Designing a minibinder against the epoxyqueuosine reductase QueH

The chemical problem at this site was a surface of mixed character. The target, epoxyqueuosine reductase QueH from Spirochaetota (possibly one domain of it), presented helices on which nonpolar side chains lay among acidic and basic ones. A binder had to cover the greasy patches without stranding the neighboring charges away from water.

Target sequence: MSRGKTGTHYSLLMDNCLSALKGVEKLALHSCCGPCSSACIVRLASHFEITVFYYNPNIDTLDEYTHRAGEQRRLIAEMPTPNPVQFVDACYTPAEFEAVANPFGAEQEGGSRCTACYALRLERTAIFAREREIPWMCSTLSVSPMKDAVRINEIGNRVAEKHGIKWLWSDFKKQNGYQQSIALSREYGLYRQDYCGCRWSRQARCEQVRQKLSDDCTDRHM

Starting binder, 94 residues: GGDDYDDYDNYKYNEDNLSDADKAQRDYRINTAFRYVDMLMAYLNFEKSLRDDARANGGGSVTASQYDAPYDQMQADMAQTEADRAAFLERHAQ

Folding the sequences together gives this model.
């Protein structure tokens, strides 16, 4: 098979795992946001009783956290699923994010700061799953085209193994998953964020908007 | 303007195209991230055990002095990790 040098097909690995399940099991799903989780829940809720674990200390204000968490809770309440979905709010603990993020400071989006953010959020999810005796874990992080599914799966598998949890291999942007998250967000009127959540991602978004406005002004000069 | 998600037809990351150098950088980022996360988790687990012990022993509270040495050790470990990382980055910038 001369085509075998492509990367790992996590979506295919997930499909194989789901088809091998012997019944409905329990899964802890780390959710970064309501829109991303909507597609993941639709994909997984026929196979699992899902507990959505909302742990996002990276969100830069209590008000934004409260708004996003409330949207997550509302989605779970409104969206019908074949098996129960529970919501657990880990509460807002921004100091935990700052402790692991500050050493990386102004690194670009998707670099070492984001890697530490993923590692923190997935470690905490694995600990939660262990404490609740939930045998599976997964994350909504791979719904976004901006996020590295290889890194997310490697981190997820590492923390799951450390804590005796089974990691569900996944790449939720595949099989139209990202487009489905947009469609479900429109259906349920979900708040759609325009930045990942942390103060660095907010600043990057603000700079992007400022540059666009400056370019528009430059086009008007002679 | 707040509809950046509508523009994802311009997908900018394709994991199938990672070079050996990109994979090595990803591994470095993961290992470095876990040094910090493991230090934080160790402290948070210690903090939890103090609270659990206080609760089991009559519902007492945890005093600030019971945190001092483990907190100082976490800070020292994070400072050493910062120094190691700074030295690594300097070597690879040259």
């Amino acid at each position: 098979m001369s085509r075998g040098k492509t990367g790992t097909h996590y979506s295919l690995l997930m499909d194989n795992c789901l088809s091998a399940l012997k019944g409905v099991e329990k899964l802890a799903l780390h959710s970064c946001c309501g829109p991303c989780s909507s597609a993941c829940i639709v994909r997984l809720a026929s196979h699992f009783e899902i507990t959505v674990f909302y742990y996002n200390p990276n969100i830069d204000t209590l008000d934004e956290y409260t708004h996003r968490a409330g949207e997550q809770r509302r989605l779970i309440a409104e969206m019908p699923t074949p098996n129960p979905v529970q919501f657990v709010d880990a509460c807002y603990t921004p100091a935990e994010f700052e402790a692991v993020a500050n050493p990386f400071g102004a690194e670009q989006e998707g670099g070492s700061r984001c890697t530490a953010c993923y590692a923190l959020r997935l470690e905490r999810t694995a600990i939660f799953a262990r404490e609740r005796e939930i045998p599976w874990m997964c994350s909504t992080l791979s719904v976004s085209p901006m996020k590295d599914a290889v890194r997310i799966n490697e981190i997820g598998n590492r923390v799951a193994e450390k804590h005796g949890i089974k990691w569900l291999w996944s790449d939720f942007k595949k099989q139209n998953g990202y487009q489905q998250s947009i469609a479900l967000s429109r259906e349920y009127g979900l708040y759609r964020q325009d930045y990942c959540g942390c103060r660095w991602s907010r600043q990057a978004r603000c700079e992007q908007v400022r540059q666009k406005l400056s370019d528009d002004c430059t086009d008007r000069h002679m | 303007g707040g509809d950046d998600y509508d523009d994802y037809d311009n997908y900018k990351y394709n994991e199938d195209n990672l070079s050996d150098a990109d994979k090595a950088q990803r591994d470095y980022r993961i290992n470095t991230a876990f040094r910090y996360v493991d230090m934080l988790m160790a402290y948070l687990n210690f903090e939890k055990s103090l609270r659990d012990d206080a609760r089991a022993n009559g519902g007492g509270s945890v005093t600030a002095s019971q945190y001092d040495a483990p907190y100082d050790q976490m800070q020292a470990d994070m400072a050493q990790t910062e120094a190691d990382r700074a030295a690594f980055l300097e070597r690879h910038a040259q």

All structures and outcomes here were computed, so every change in binding is a prediction rather than a measurement.

The starting design laid helix 2 across the site, with further contacts from helix 1, helix 3 and the N-terminal loop. A script chose the edits, and each candidate was built from and compared with the current lead, initially the starting design.

1. Gly2 to Tyr in the N-terminal loop, with Tyr13 to Phe and Asp16 to Gln in helix 1, left predicted binding about the same. Tyr2 reached target Tyr178, but Phe13 lost the old contact with target Asp148. Gln16 lay against target Thr6 and Gly7, giving up the aspartate's hydrogen bond to the Gly7 backbone. The pose shifted, and gains and losses may have cancelled. The edits were not kept.

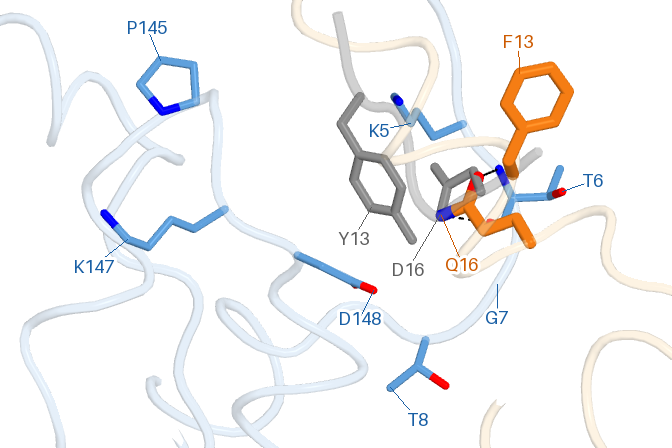
Asp16 to Gln and Tyr13 to Phe near target Thr6, Gly7 and Asp148, with old side chains gray, new ones orange and target residues blue. Each close-up shows one of several predicted models, with close polar atoms joined by dashes; a bond that most other predictions lack is treated as absent in the text.

2. Asp27 to Asn and Met41 to Gln in helix 2, plus Met78 to Tyr in helix 3, made no real difference to the calculation. Asn27 removed a negative charge from beside target Glu154. Gln41 touched target Ile127 instead of Glu123, and Tyr78 rested on target Pro103, where the methionine had only grazed Ala99. Relieving a charge repulsion is reasonable chemistry, but this combination brought no net benefit and was dropped.

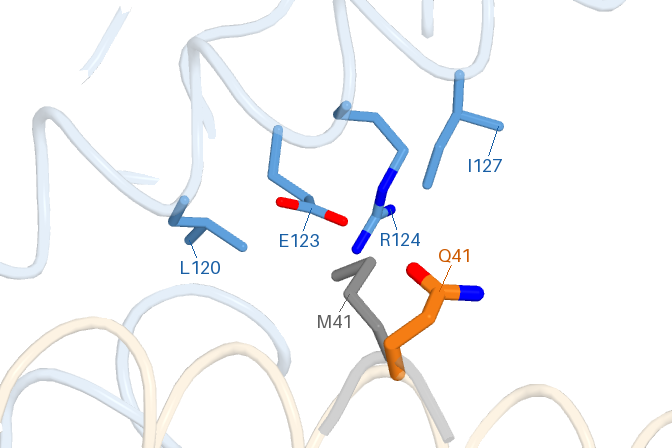
Met41 to Gln beside target Leu120, Glu123, Arg124 and Ile127.

3. Tyr13 to Phe in helix 1 and Glu82 to Gln in helix 3 gave an equivalent predicted binder. This time the ring at 13 stayed against target Asp148 without its hydroxyl. Gln82 kept the contact with target Pro103 and added a hydrogen bond to its backbone, something an amide can donate and a carboxylate cannot. An exposed hydrogen bond competes with water, which may explain the lack of gain. The current lead stood.

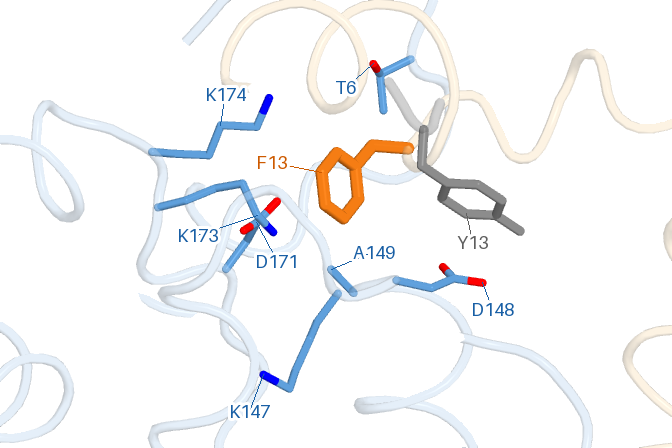
Tyr13 to Phe near target Lys147 and Asp148, with the old binder superimposed on the new pose.

4. With Tyr5 to Ala in the loop and Tyr11 to Arg in helix 1, the modelled interface neither improved nor deteriorated. Tyr5 had touched target Tyr178, and Tyr11 had lain against target Pro145 and Lys173. Neither replacement made a lasting contact. Losing both rings at no apparent cost suggested that these outlying contacts contributed little. Neither edit was retained.

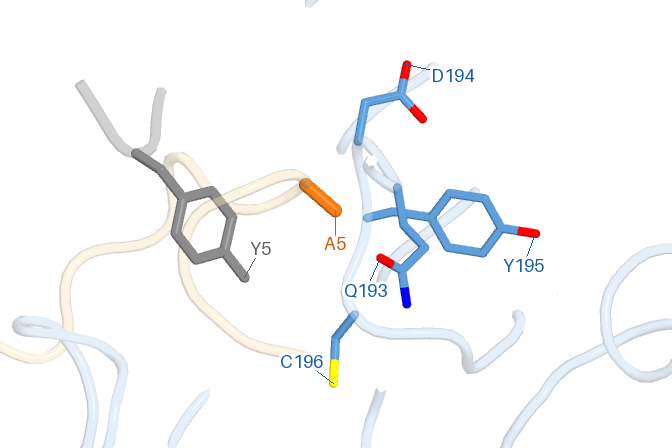
Tyr5 to Ala with target Gln193, Asp194, Tyr195 and Cys196, the old binder overlaid on the new pose.

5. Phe34 to His and Leu40 to Phe in helix 2, with Arg85 to Phe in helix 3, came out about level with the current lead. The smaller, more polar His34 kept target Ile155 and Arg158 but lost Ala119 and Val159. Phe40 added target Ala99 to the leucine's contacts with Glu96 and Val100. Phe85 gave up a hydrogen bond to the backbone of target Pro103 and lay against Phe104 and Ser112. Elsewhere, binder Arg29 gained a salt bridge to target Glu107, while binder Arg26 lost its bridge to target Glu154. These trades may have offset one another, and none was adopted.

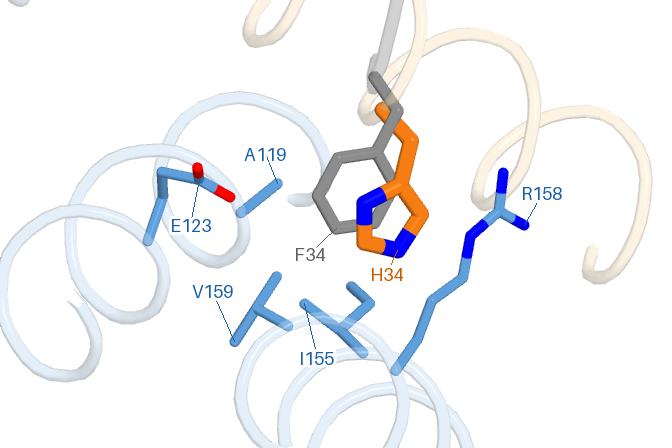
Phe34 to His among target Ala119, Ile155, Arg158 and Val159.

6. Tyr11 to Met in helix 1 and Met41 to Phe in helix 2 were neither favored nor disfavored by the calculation. Met11 lost the tyrosine's contacts with target Pro145 and Lys173. Where Met41 had met only target Glu123, Phe41 spread over Leu120, Glu123, Arg124 and Ile127. A flat ring suits such a patch, since the carbon stems of glutamate and arginine also offer nonpolar surface. Even so, the broader contact brought no overall gain, and the current lead remained.

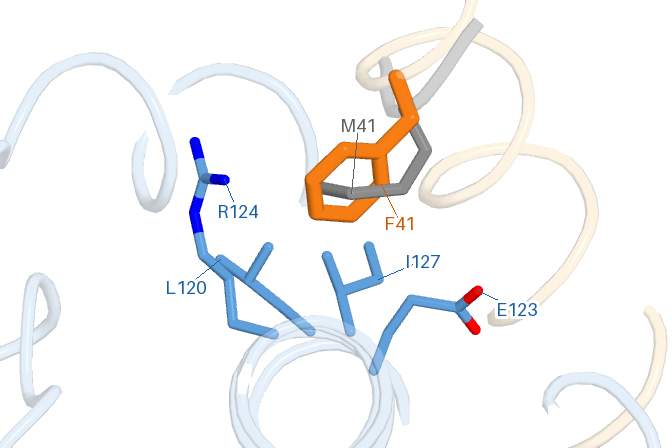
Met41 to Phe with target Leu120, Glu123, Arg124 and Ile127.

7. Tyr5 to Ile in the loop, with Ala33 to Leu and Tyr36 to Leu in helix 2, gave a far poorer predicted binder. It could not be placed reliably on the target, so its contacts were unknown. In the current lead, Tyr5 touched target Tyr178, Ala33 sat against target Thr115 and Ala116, and Tyr36 covered target Val100, Pro103 and Phe104. Position 5 had already tolerated alanine, so suspicion fell on helix 2, perhaps on a leucine crowding the space of a methyl group. The candidate was discarded.

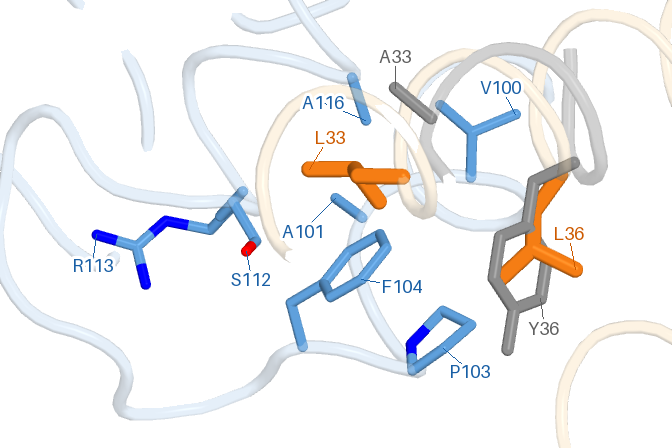
Ala33 to Leu and Tyr36 to Leu, overlaid on the earlier design's pose near target Val100, Pro103, Phe104 and Ala116.

8. Tyr8 to Phe in helix 1, with Tyr36 to Ile and Met41 to Phe in helix 2, improved the modelled interface. Position 8 made no lasting target contact before or after. Ile36 kept target Val100 and Phe104 but released Pro103, which binder Met78 now touched. Binder Gln75 gained hydrogen bonds to target Asn102 and the Ala99 backbone, and Phe41 again covered the patch from Leu120 to Ile127. The losses included the salt bridge from binder Arg26 to target Glu154. The smaller residue at 36 may have let helix 3 settle closer, although no edit could be credited alone, and Phe41 had not sufficed in candidate 6. This became the current lead, carrying all three edits.

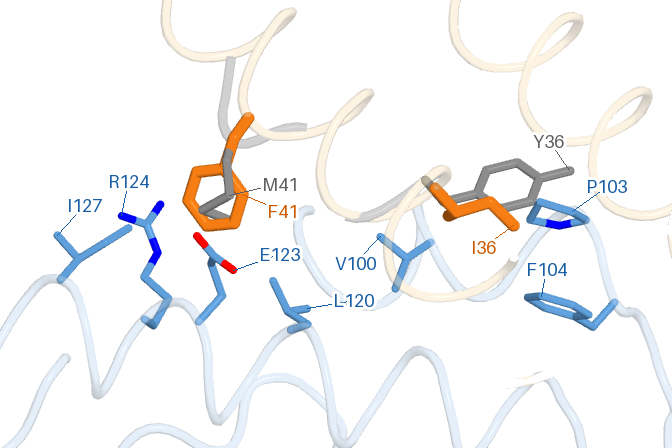
Met41 to Phe and Tyr36 to Ile with target Val100, Pro103, Phe104, Leu120 and Ile127.

9. Lys12 to Gln in helix 1, Ala33 to Met in helix 2 and Glu82 to Ile in helix 3 were together disfavored by the calculation. Gln12 lost the lysine's contact with target Met146. Ile82 stayed on target Pro103 and Phe104 and removed a like charge near Glu107. Met33 added target Phe104 to Thr115 and Ala116, but the pose shifted, separating binder Tyr13 from target Asp148 and binder Arg26 from target Val150. As in candidate 7, extra bulk at 33 was a plausible cause. The edits were dropped.

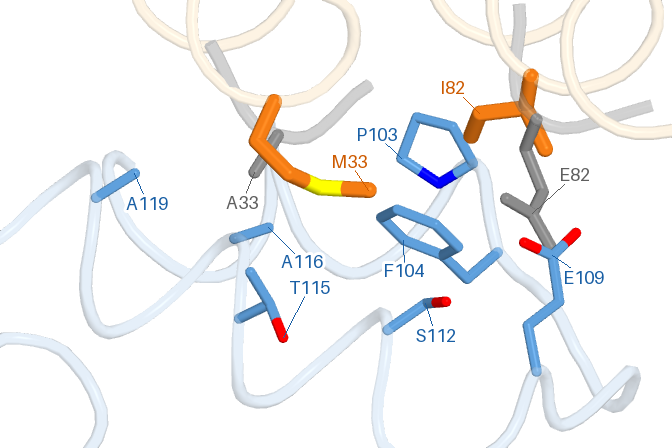
Ala33 to Met and Glu82 to Ile near target Pro103, Phe104, Thr115 and Ala116.

10. After Asp4 to Glu in the loop and Ile36 to Trp in helix 2, the modelled interface deteriorated. Glu4 lost the aspartate's salt bridge with target Arg205. Trp36 regained target Pro103 alongside Val100 and Phe104, but the pose moved, binder Gln75 lost both hydrogen bonds and binder Met78 left target Ala99. This fitted the idea that a large ring at 36 held helix 3 away, though the lost salt bridge could also have mattered. The current lead kept Asp4 and Ile36.

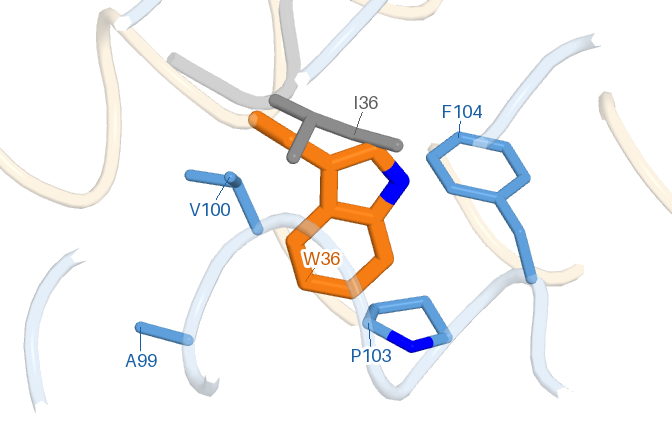
Ile36 to Trp beside target Ala99, Val100, Pro103 and Phe104.

11. Asn10 to Met and Asp16 to Glu in helix 1, with Phe34 to His in helix 2, were strongly disfavored by the calculation. No trustworthy binding arrangement emerged. Asn10 and Asp16 had only brushed target Pro145 and Lys5, respectively, whereas Phe34 had lain against target Ile155, Arg158 and Val159. Losing that nonpolar contact was a tempting explanation, but His34 had been tolerated in candidate 5 in different company. The contacts did not settle the cause, and nothing was kept.

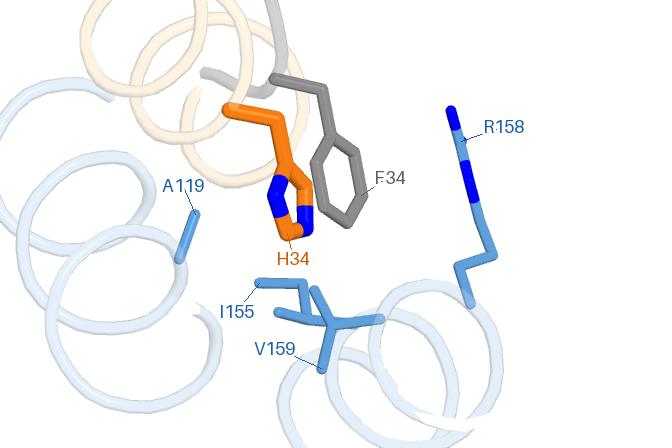
Phe34 to His near target Ala119, Ile155, Arg158 and Val159, with the variant superimposed on the earlier design's pose.

12. Glu15 to Asp in helix 1, with Phe34 to Met and Ile36 to Leu in helix 2, left predicted binding essentially unchanged. Asp15 withdrew from the like charge of target Asp148 and only skimmed Val150. In a shifted pose, Met34 retained just target Arg158, and Leu36 exchanged target Val100 for Pro103 while keeping Phe104. Leucine was thus acceptable at 36 here, which pointed further toward position 33 as the trouble in candidate 7. The current lead was unchanged.

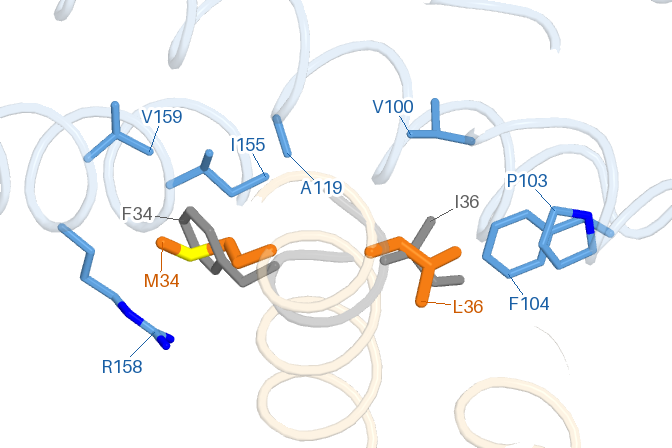
Phe34 to Met and Ile36 to Leu with target Val100, Pro103, Phe104, Ile155 and Arg158.

13. Phe8 to Leu in helix 1 and Ile30 to Arg in helix 2 produced a poorer predicted binder. Position 8 still made no lasting target contact, so Arg30 was the likelier cause. Ile30 had nestled against target Arg151, Glu154 and Ile155. The arginine formed a salt bridge with Glu154, but it gave up that packing and brought positive charge close to Arg151. The pose shifted, and binder Arg26 lost target Val150. The new ion pair apparently did not repay these costs, and both edits were rejected.

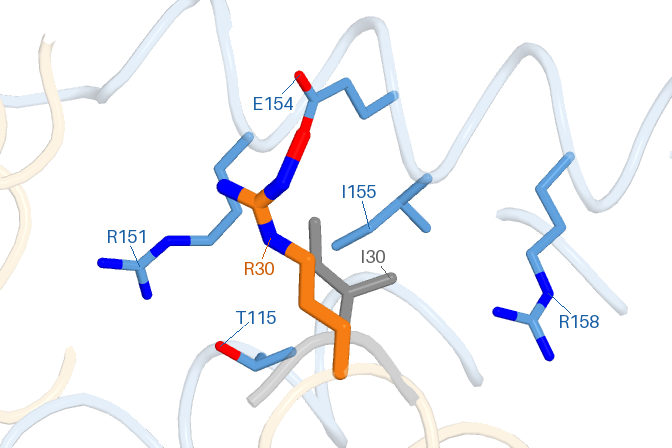
Ile30 to Arg among target Arg151, Glu154, Ile155 and Arg158.

14. With Asp6 to Glu in helix 1, and Ala33 to Val and Phe34 to Arg in helix 2, the modelled interface deteriorated sharply. The complex was too uncertain to assign contacts. Asp6 had hydrogen-bonded to target Tyr178, while Ala33 and Phe34 had sat in the middle of the site. Valine may have crowded target Thr115 and Ala116, and it also suits a helix less well than alanine. Arg34 would have put a charge beside target Ile155 and Val159, close to the positive Arg158. Any of these could have contributed, and the candidate was set aside.

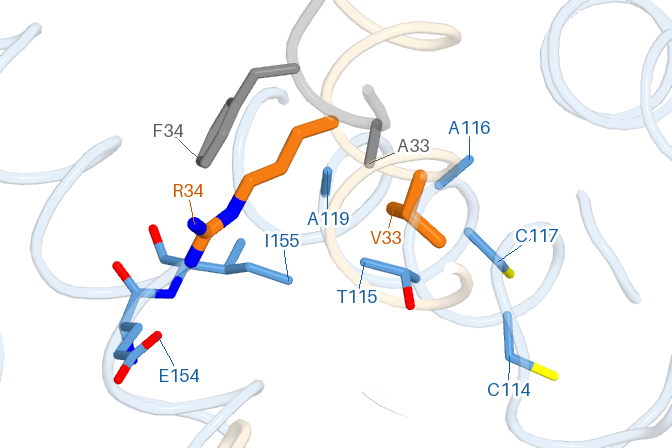
Ala33 to Val and Phe34 to Arg, overlaid on the earlier design's pose near target Thr115, Ala116, Ala119 and Ile155.

15. Arg26 to Phe in helix 2 and Arg85 to Met in helix 3 yielded a better predicted binder. Arg26 had touched target Val150 and formed a salt bridge with Asp148, whereas Phe26 lay across Val150, Arg151 and Glu154. Met85 traded a salt bridge with target Glu107 and a hydrogen bond to Ser112 for close contact with Phe104 and Ser112. As the pose shifted, like-charge encounters disappeared between binder Asp27 and target Glu154, and between binder Arg29 and target Arg151. Nonpolar coverage and reduced repulsion may have outweighed the lost salt bridges, though the two edits' shares could not be separated. Both passed into the current lead.

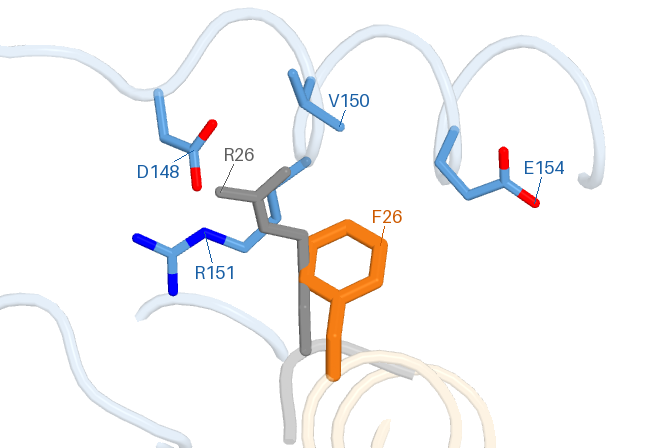
Arg26 to Phe beside target Asp148, Val150, Arg151 and Glu154.

16. Ala33 to Tyr and Phe41 to Gln, both in helix 2, made a much poorer predicted binder. It was modelled in a different pose altogether. Position 33 moved from target Thr115 and Ala116 to Pro145. Position 41 left the patch around target Leu120 and Ile127 to touch Arg192 and hydrogen-bond to the Gln193 backbone. Gln41 had been tolerated in candidate 2, albeit in place of methionine, so the bulky Tyr33 was the stronger suspect. Neither edit was kept.

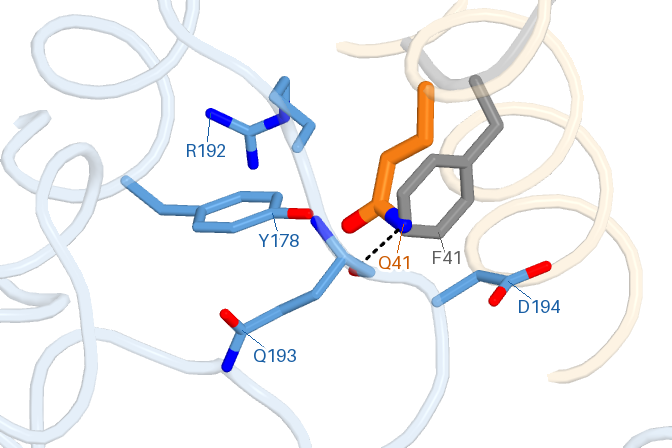
Phe41 to Gln with target Tyr178, Arg192, Gln193 and Asp194, the old binder superimposed on the new pose.

The best design overall was candidate 15, which carried Tyr8 to Phe, Arg26 to Phe, Tyr36 to Ile, Met41 to Phe and Arg85 to Met. It was a far better predicted binder than the starting design, and its interface was modelled with confidence.

Final sequence: GGDDYDDFDNYKYNEDNLSDADKAQFDYRINTAFRIVDMLFAYLNFEKSLRDDARANGGGSVTASQYDAPYDQMQADMAQTEADMAAFLERHAQ

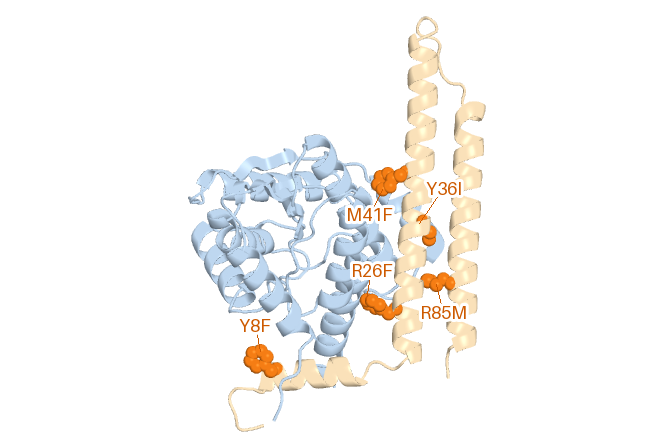
The whole final complex, with the target pale blue, the binder pale orange and side chains that differ from the start as orange spheres.

For this target, the predictions favored a largely nonpolar face on binder helix 2. Phe26 covered target Val150 and the neighboring Arg151 and Glu154, Ile30 and Phe34 met target Ile155 and Arg158, and Phe41 spanned target Leu120 to Ile127. Position 34 tolerated methionine and, in one of two settings, histidine. Ala33 against target Thr115 and Ala116 appeared to need to stay small, and a medium aliphatic residue suited position 36 beside target Val100 and Phe104. Binder Val37, Leu40 and Leu44 completed the face, although only position 40 was ever varied.

Helix 3 supported that face, with binder Met78, Glu82 and Met85 around target Pro103 and Phe104, and binder Gln75 hydrogen-bonded to target Ala99 and Asn102. Other polar partners flanked the nonpolar contacts: binder Asp27 and Asn31 with target Arg158, binder Asp38 with target Lys162, and binder Arg29 with target Ser112. Helix 1 and the N-terminal loop made no steady contribution to the final interface.

The calculations disfavored every candidate that enlarged Ala33, along with those carrying arginine at 30 or 34 or tryptophan at 36. Each of these came with other edits, so the warnings are inferences. Overall, the predictions favored close nonpolar fit, with room for both helices to reach the target, over added bulk or an extra salt bridge.